# Side-chain swaps in a minibinder against a Streptomyces anti-sigma factor antagonist

The target is an anti-sigma factor antagonist from Streptomyces, or possibly one domain of it.

Target sequence: MGISDPSFGLRHRVVEGLTVLTLHGELDAWADQELEPCLREFLDRSGSDVVVDLRQVTFLDAGGLRLLVRIRNRTAAGGRTLRLVRSAPRVWRVMALTRLDRSFTVLDALPAELEVPDDDDVPA

The site is mostly helical. Target residues A62, L65, V69, V94, L97, T98 and L100 offer a largely nonpolar surface, accompanied by polar N73 and the positively charged R66, R90, R93 and R99.

The binder has 70 residues and meets this site with three strands and their connecting loops.

Starting binder: PYGIDLVAREEVHMEDGGPVYVVVLYVYDENGQMVFIFFREVSSLEDEEEVERAREEVIEEFEIWLKENQ

Modelled complex:
Amino acid sequence: MGISDPSFGLRHRVVEGLTVLTLHGELDAWADQELEPCLREFLDRSGSDVVVDLRQVTFLDAGGLRLLVRIRNRTAAGGRTLRLVRSAPRVWRVMALTRLDRSFTVLDALPAELEVPDDDDVPA
Amino acid sequence: PYGIDLVAREEVHMEDGGPVYVVVLYVYDENGQMVFIFFREVSSLEDEEEVERAREEVIEEFEIWLKENQ
């Protein structure tokens, strides 16, 4: 499946009973394909509400939007809430243009109680 | 088995400094759940040729996707 060094990635952690997923890099069709199995397994294993942090995402196109739709649909199937931390404006633009942003609860920043030092991150 | 919704609209995005115009194709599965989005920016909704070309392009992308997933 992943046969090269991807320009994207995923980290996850649990903080105060919430799952925080940090996505980074270029989220496109390749990212959707490569991250889907990991996300499916992780979201099925976790019963907690989810916050997806998009602040480190550098590119987002229709393929990346599909990844976000997949995350939403899977968390909703488990009856959990999902919030997105807004990416940089240039990246967020496609969420606004397609009105996909209206399908999510959007935060302008990750709440301080959910920030942790980098060396506490769980690698993907 | 898939439903589609194809719209052409003006979108106000404050950080772009003004309105943008977009043609969007939303794809839904048999349960009504959105599973895909295709889109193109256009320079004006009044340029009927540009808008129609954008519609054709997003439909073509969807049709290619259907062929590959059949």

All structures and outcomes here come from computation, and none from experiment. Each candidate is made from the baseline, meaning the best design so far, and is compared with it.

1. E11M leaves the design a much weaker binder, by prediction. Binder E11, on the first strand, forms a salt bridge with target R99 and rests against target L97. Methionine could still offer a nonpolar surface, but it cannot pair with a positive charge. The candidate has no reliable modelled pose, so blaming the lost charge is an inference. The baseline keeps E11.

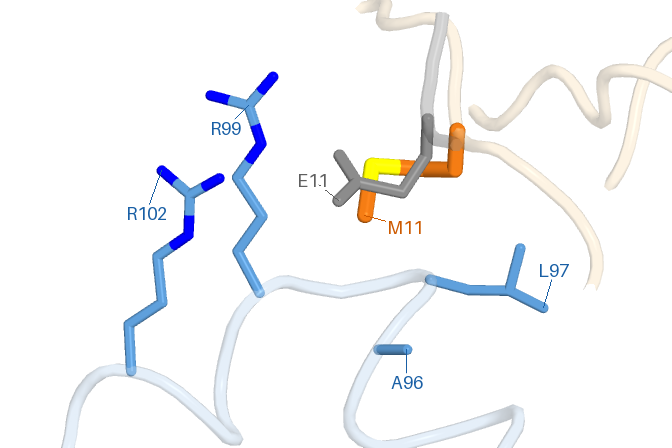
Binder swap E11M near target A96, L97, R99 and R102, with the old side chain gray, the new one orange and target residues blue. Here and below, any dashes link polar atoms that lie close in one sampled model; some don't hold up in repeat predictions, and the text doesn't count them.

2. The predicted binding verdict on I37E is much worse. Binder I37, on the third strand, lies against target T98 and L100, and with glutamate there the binder cannot be placed with confidence. Moving a carboxylate out of water onto a mostly nonpolar patch is costly, which probably explains the result. Isoleucine stays.

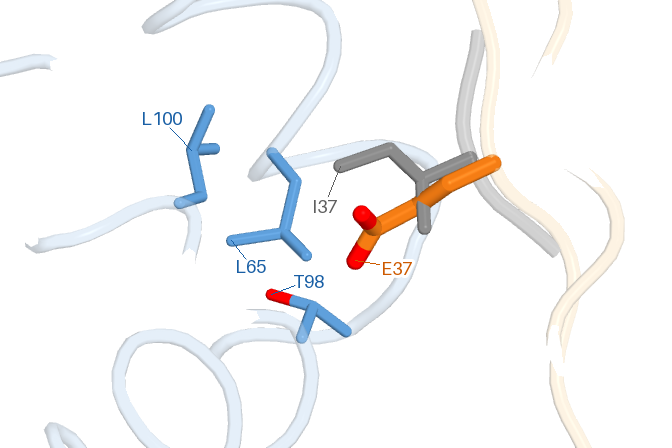
Binder swap I37E, overlaid on the earlier design's pose, with target L65, T98 and L100.

3. The E41M swap is predicted to compromise affinity for the target. Binder E41, also on the third strand, pairs with target R93 and touches target L97. No dependable pose emerges for methionine. As at binder position 11, glutamate seems suited to a double job, offering its carbon stem to leucine and its charged tip to arginine. The swap is dropped.

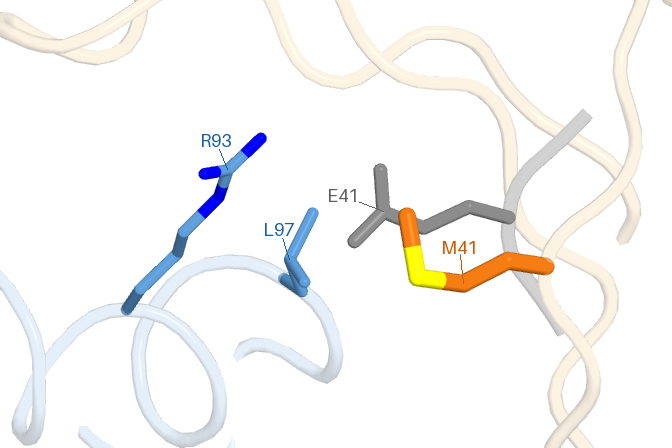
Binder swap E41M beside target R93 and L97.

4. With M34H, predicted binding goes down. Binder M34 sits in a loop, where its backbone hydrogen-bonds to target N73 and its side chain meets target L100. Histidine has the same backbone groups, so the likelier trouble is a rigid, polar ring replacing a flexible, nonpolar chain. The candidate's placement is too uncertain to confirm this, and M34 stays.

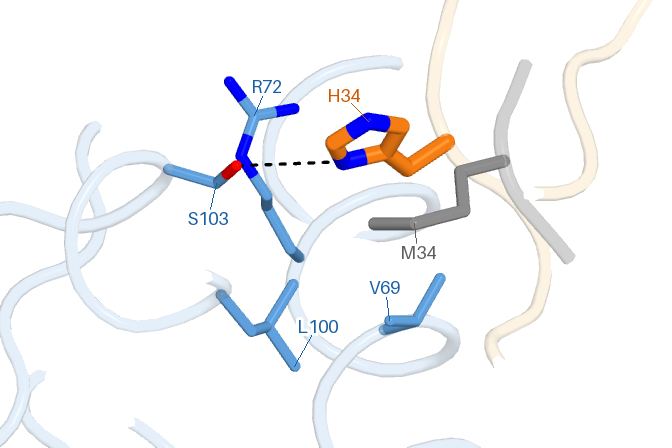
Binder swap M34H with target V69, R72, L100 and S103.

5. Adding H13D to the binder is expected to make binding much tighter. On the first strand, binder H13 simply leans on target R93, whereas aspartate forms a salt bridge with it. Neighbouring binder M14 also gains contact with target W92. Giving the arginine a negative partner in place of a mostly neutral ring plausibly drives the gain. H13D enters the baseline.

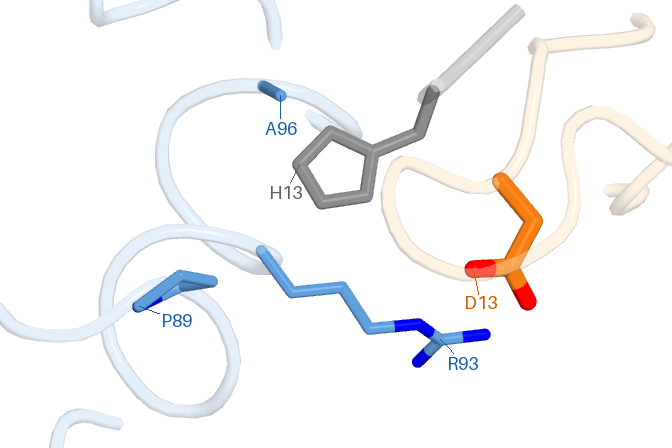
Binder swap H13D with target P89, R93 and A96.

6. M14S leaves the binder with far weaker predicted affinity. Binder M14 reaches from its loop to target W92 and A96, while serine makes no lasting contact. A new hydrogen bond from the backbone of binder M34 to target R72 does not compensate. Serine is probably too short and polar to cover this nonpolar patch, and the baseline retains methionine.

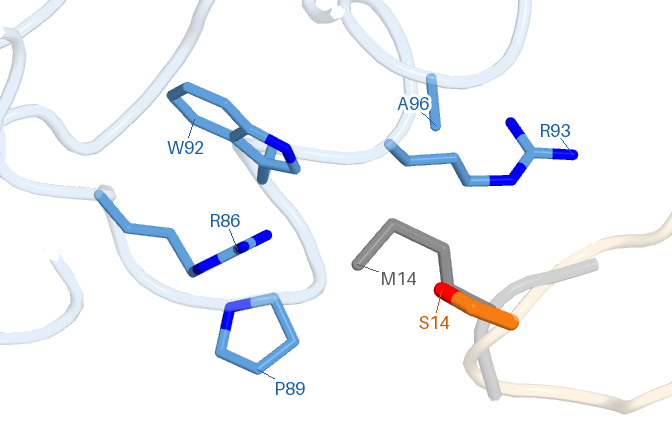
Binder swap M14S among target R86, P89, W92, R93 and A96.

7. For Y26Q, the computed verdict is much poorer binding. Binder Y26, on the second strand, hydrogen-bonds to the backbone of target T98. Glutamine can form hydrogen bonds too, yet this candidate yields no trustworthy pose. Tyrosine's stiff ring may hold its hydroxyl at a distance and angle that a shorter, floppier chain cannot match. Y26 stays.

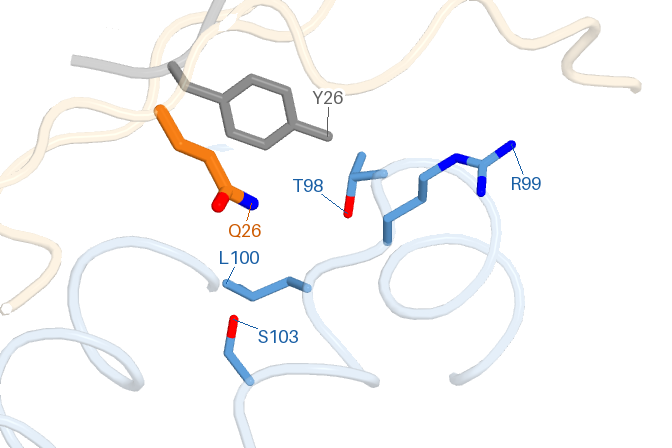
Binder swap Y26Q near target T98, R99, L100 and S103.

8. The R55K + I64K pair boosts predicted affinity for the target. Both positions lie on the binder's helix, and neither has a steady contact with the target before or after. The contacts therefore do not explain the gain, and neither swap can be credited alone. Both are carried forward.

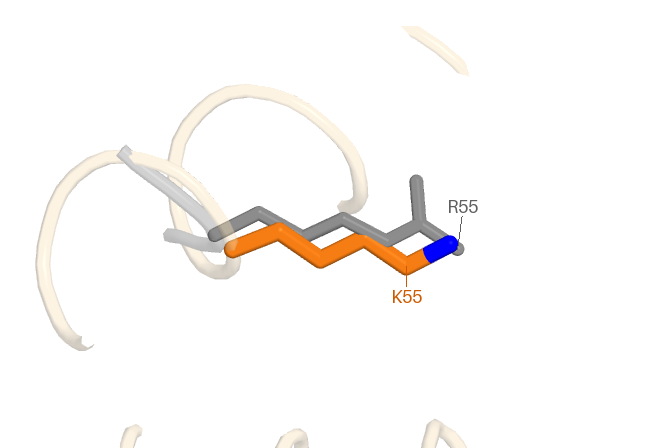
Binder swap R55K, with no target residue close enough to draw.

9. With E15L, modelled binding goes up. Binder E15, in a loop, only grazes target R90, but leucine settles against target P89, R90 and R93. Binder D13 also gains packing against that same R93. Arginine has a hydrocarbon stem below its charged tip, and these stems, together with the proline ring, appear to make a good seat for leucine. E15L joins the baseline.

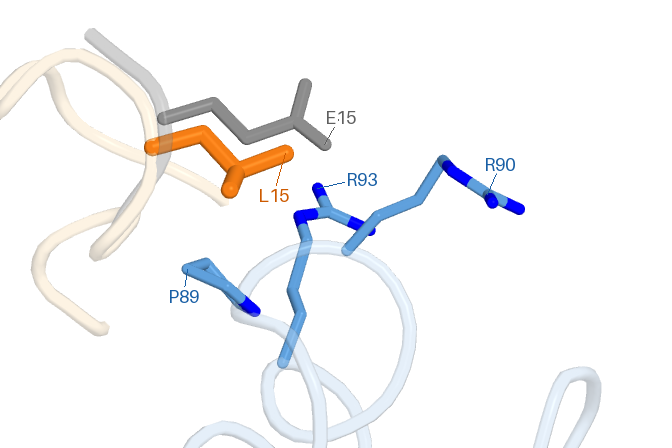
Binder swap E15L with target P89, R90 and R93.

10. Adding M34R + I37R is expected to make binding far weaker. In the baseline, the backbone of binder M34 bonds to target N73, and binder I37 nestles among target L65, T98 and L100. The candidate has no convincing pose. Extra positive charges likely suit neither that nonpolar patch nor the arginine-rich site around it, though the swaps' effects cannot be separated. Neither is kept.

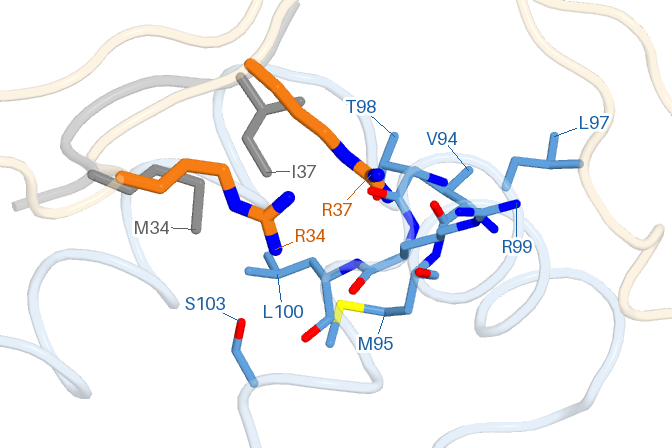
Binder swaps M34R + I37R, overlaid on the earlier design's pose, with target residues including V94, L97, T98, R99 and L100.

11. Q33H + I37F leaves the design a much weaker predicted binder. Binder Q33 rests on target N73, which histidine hardly reaches. Binder F37 keeps isoleucine's contacts with target L65, T98 and L100, adding target A62 and a backbone hydrogen bond to target R66. Binder M34 and F38 gain packing, but binder V35, F39 and E41 lose contact with target R66, L65 and L97, respectively. The larger ring may shift the third strand, although histidine could share the blame. The baseline stands.

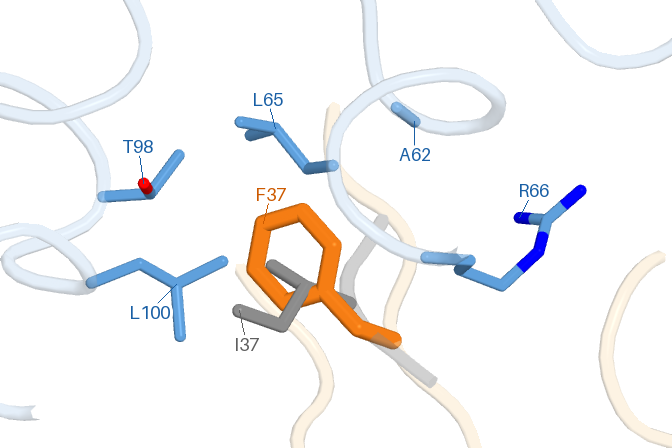
Binder swap I37F among target A62, L65, R66, T98 and L100.

12. The predicted verdict on V22I is roughly steady binding. At this second-strand position, valine and isoleucine both touch target L97, although binder E41 loses its own contact with that leucine. There seems to be room for an extra carbon but no net benefit from it, so V22 remains.

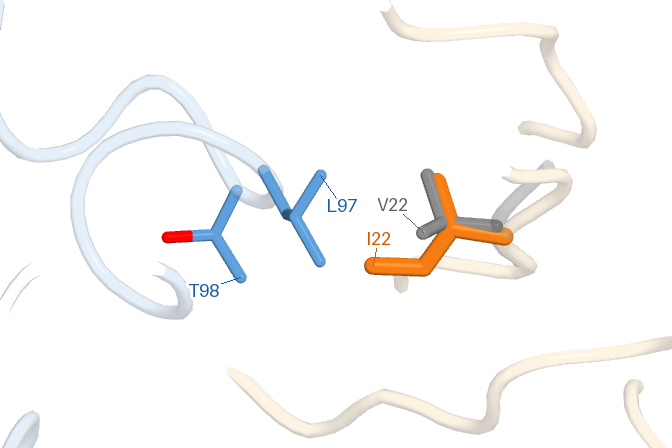
Binder swap V22I beside target L97 and T98.

13. The V35I swap largely spares predicted affinity. Binder V35, on the third strand, hydrogen-bonds through its backbone to target R66. With isoleucine that bond is absent, and the residue only brushes target V69 and N73. The contacts do not show why the loss costs so little. The baseline keeps valine.

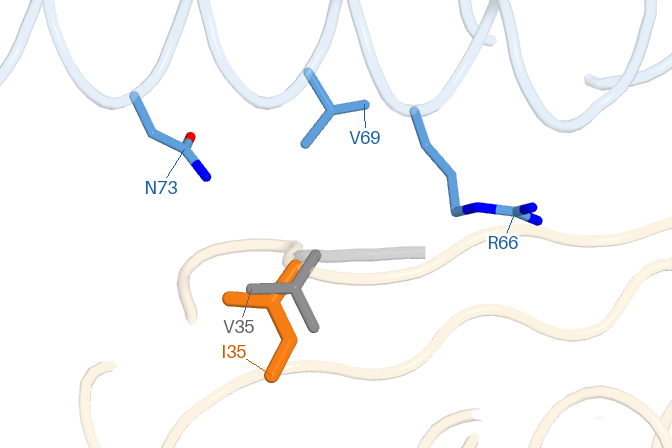
Binder swap V35I with target R66, V69 and N73.

14. With M14E + L15E, computed binding goes down. Binder M14 lies against target P89, W92 and R93. Glutamate there instead pairs with target R86 and touches A96, but comes close to the target's negative D101. At binder position 15, glutamate keeps target R90 and R93 but loses P89, while binder V35 loses its backbone bond to target R66. Lost packing and charge repulsion may together outweigh the new salt bridge. Both swaps are dropped.

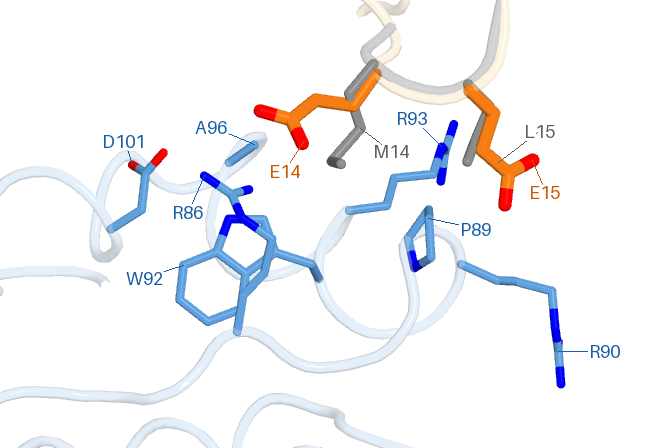
Binder swaps M14E + L15E with target R86, P89, R90, W92, R93, A96 and D101.

15. Adding R9H + D13P should, by prediction, make binding much weaker. Binder R9 hydrogen-bonds to the backbones of target L97 and T98. Histidine eases the like-charge encounter with target R99 but gives up the T98 bond. Proline removes the salt bridge to target R93, and binder M14 comes away from target P89, W92 and R93. New links from binder E10 to target R99 and binder E11 to target R102 fall short of compensating. Proline, lacking a backbone NH, may also distort the strand, but its share is not isolated. Neither swap is retained.

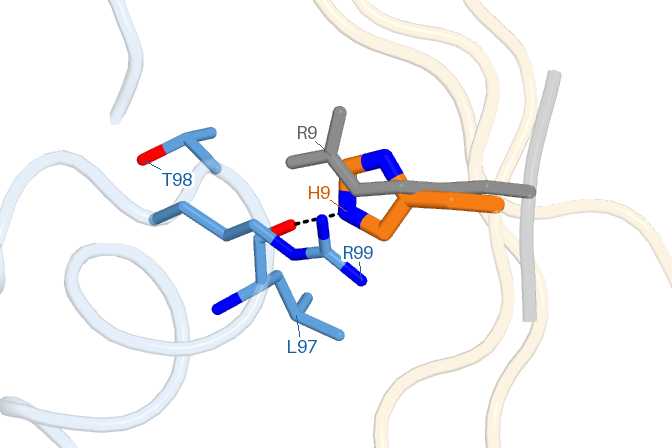
Binder swap R9H near target L97, T98 and R99.

16. V20F leaves the binder far weaker in predicted affinity. Binder V20, on the second strand, touches target L97, and phenylalanine reaches target R93 as well. Binder Y26 gains packing on target T98 and binder F39 on target L97, but binder E11 and E41 both lose that leucine. The ring probably crowds an already well-filled region. Valine stays.

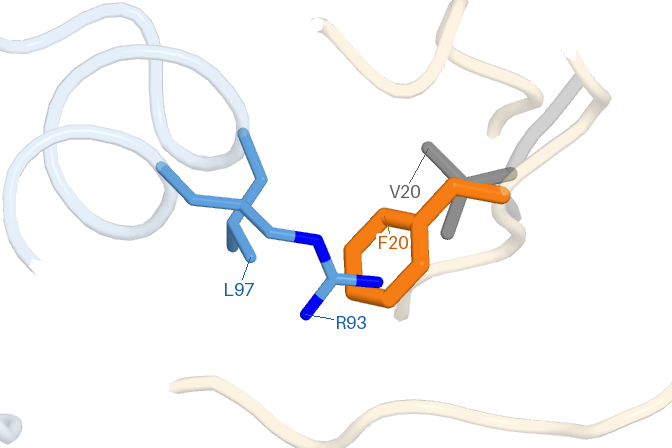
Binder swap V20F beside target R93 and L97.

17. For F39A, the modelled verdict is worse binding. Binder F39 extends from the third strand across target A62, L65, V94 and T98, whereas alanine scarcely reaches A62 and T98. Binder F38 picks up target A62, but binder V35 and F36 lose target R66. Removing the ring likely leaves a nonpolar hollow unfilled, and the baseline keeps F39.

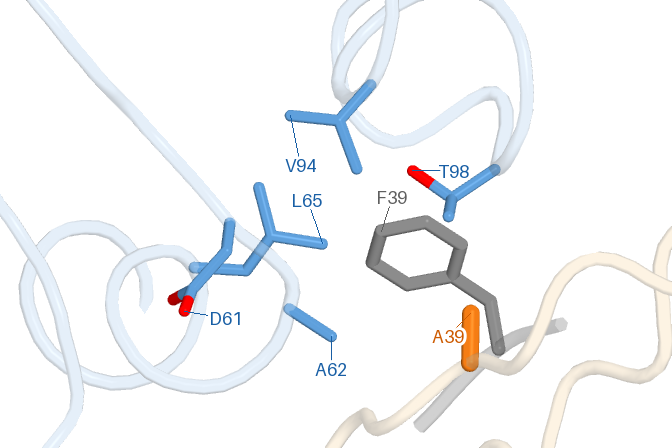
Binder swap F39A with target D61, A62, L65, V94 and T98.

18. The F38D swap is predicted to boost affinity for the target. Binder F38 only skims target A62, while aspartate forms a salt bridge with target R66. The backbone hydrogen bond to that arginine passes from binder V35 to binder I37, which loses contact with target T98, and binder M34 gains target L100. Trading an underused ring for a complementary charge is the likely benefit. F38D enters the baseline.

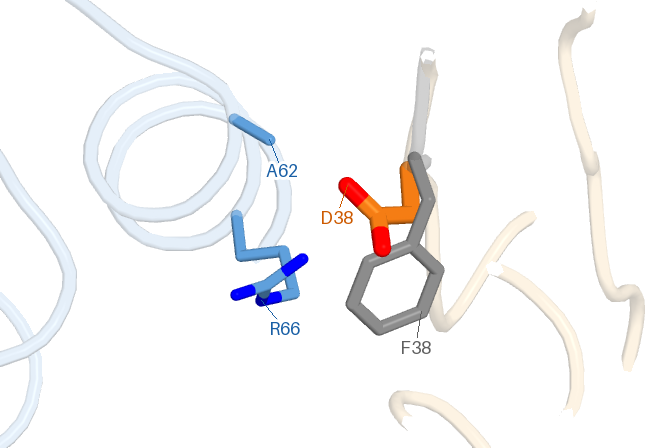
Binder swap F38D beside target A62 and R66.

The best design overall is candidate 18, which carries H13D + E15L + F38D + R55K + I64K. It is predicted to bind far better than the starting binder, and its interface is modelled with confidence.

Final binder: PYGIDLVAREEVDMLDGGPVYVVVLYVYDENGQMVFIDFREVSSLEDEEEVERAKEEVIEEFEKWLKENQ

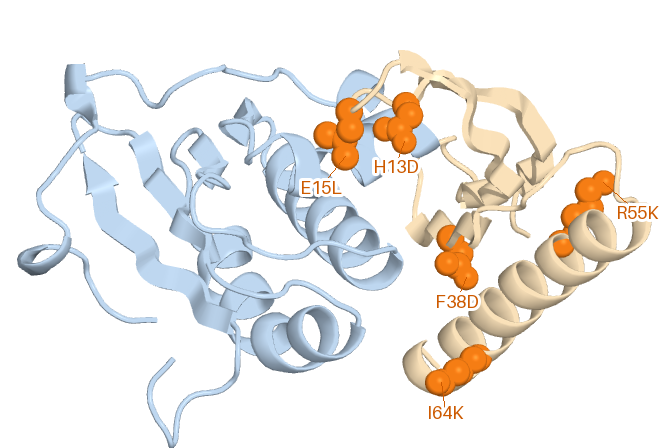
The whole final complex, with the target pale blue, the binder pale orange and side chains that differ from the start as orange spheres.

Against this target, the predictions favor a fitted nonpolar centre with acidic residues around it. Binder I37 and F39 cover the patch formed by target A62, L65, V94, T98 and L100. Compact side chains suit binder positions 20 and 22 over target L97, with valine preferred at 20 and either valine or isoleucine at 22. In the loops, methionine at binder positions 14 and 34 and leucine at 15 extend the packing.

The favored charge pairs are binder E11 with target R99, binder D13 and E41 with target R93, and binder D38 with target R66. Tyrosine is favored at binder position 26, where it hydrogen-bonds to the target's backbone. Binder R9 also bonds to that backbone, though its contribution is never tested alone.

The predictions argue against removing those acids, placing charge at binder position 37, adding a bulky ring at 20, or shrinking the side chains at 14 and 39. A nearby arginine does not always call for an acid: the predictions favor a carboxylate where it can reach the charged tip, and a nonpolar side chain where, as at binder position 15, the opportunity appears to be packing.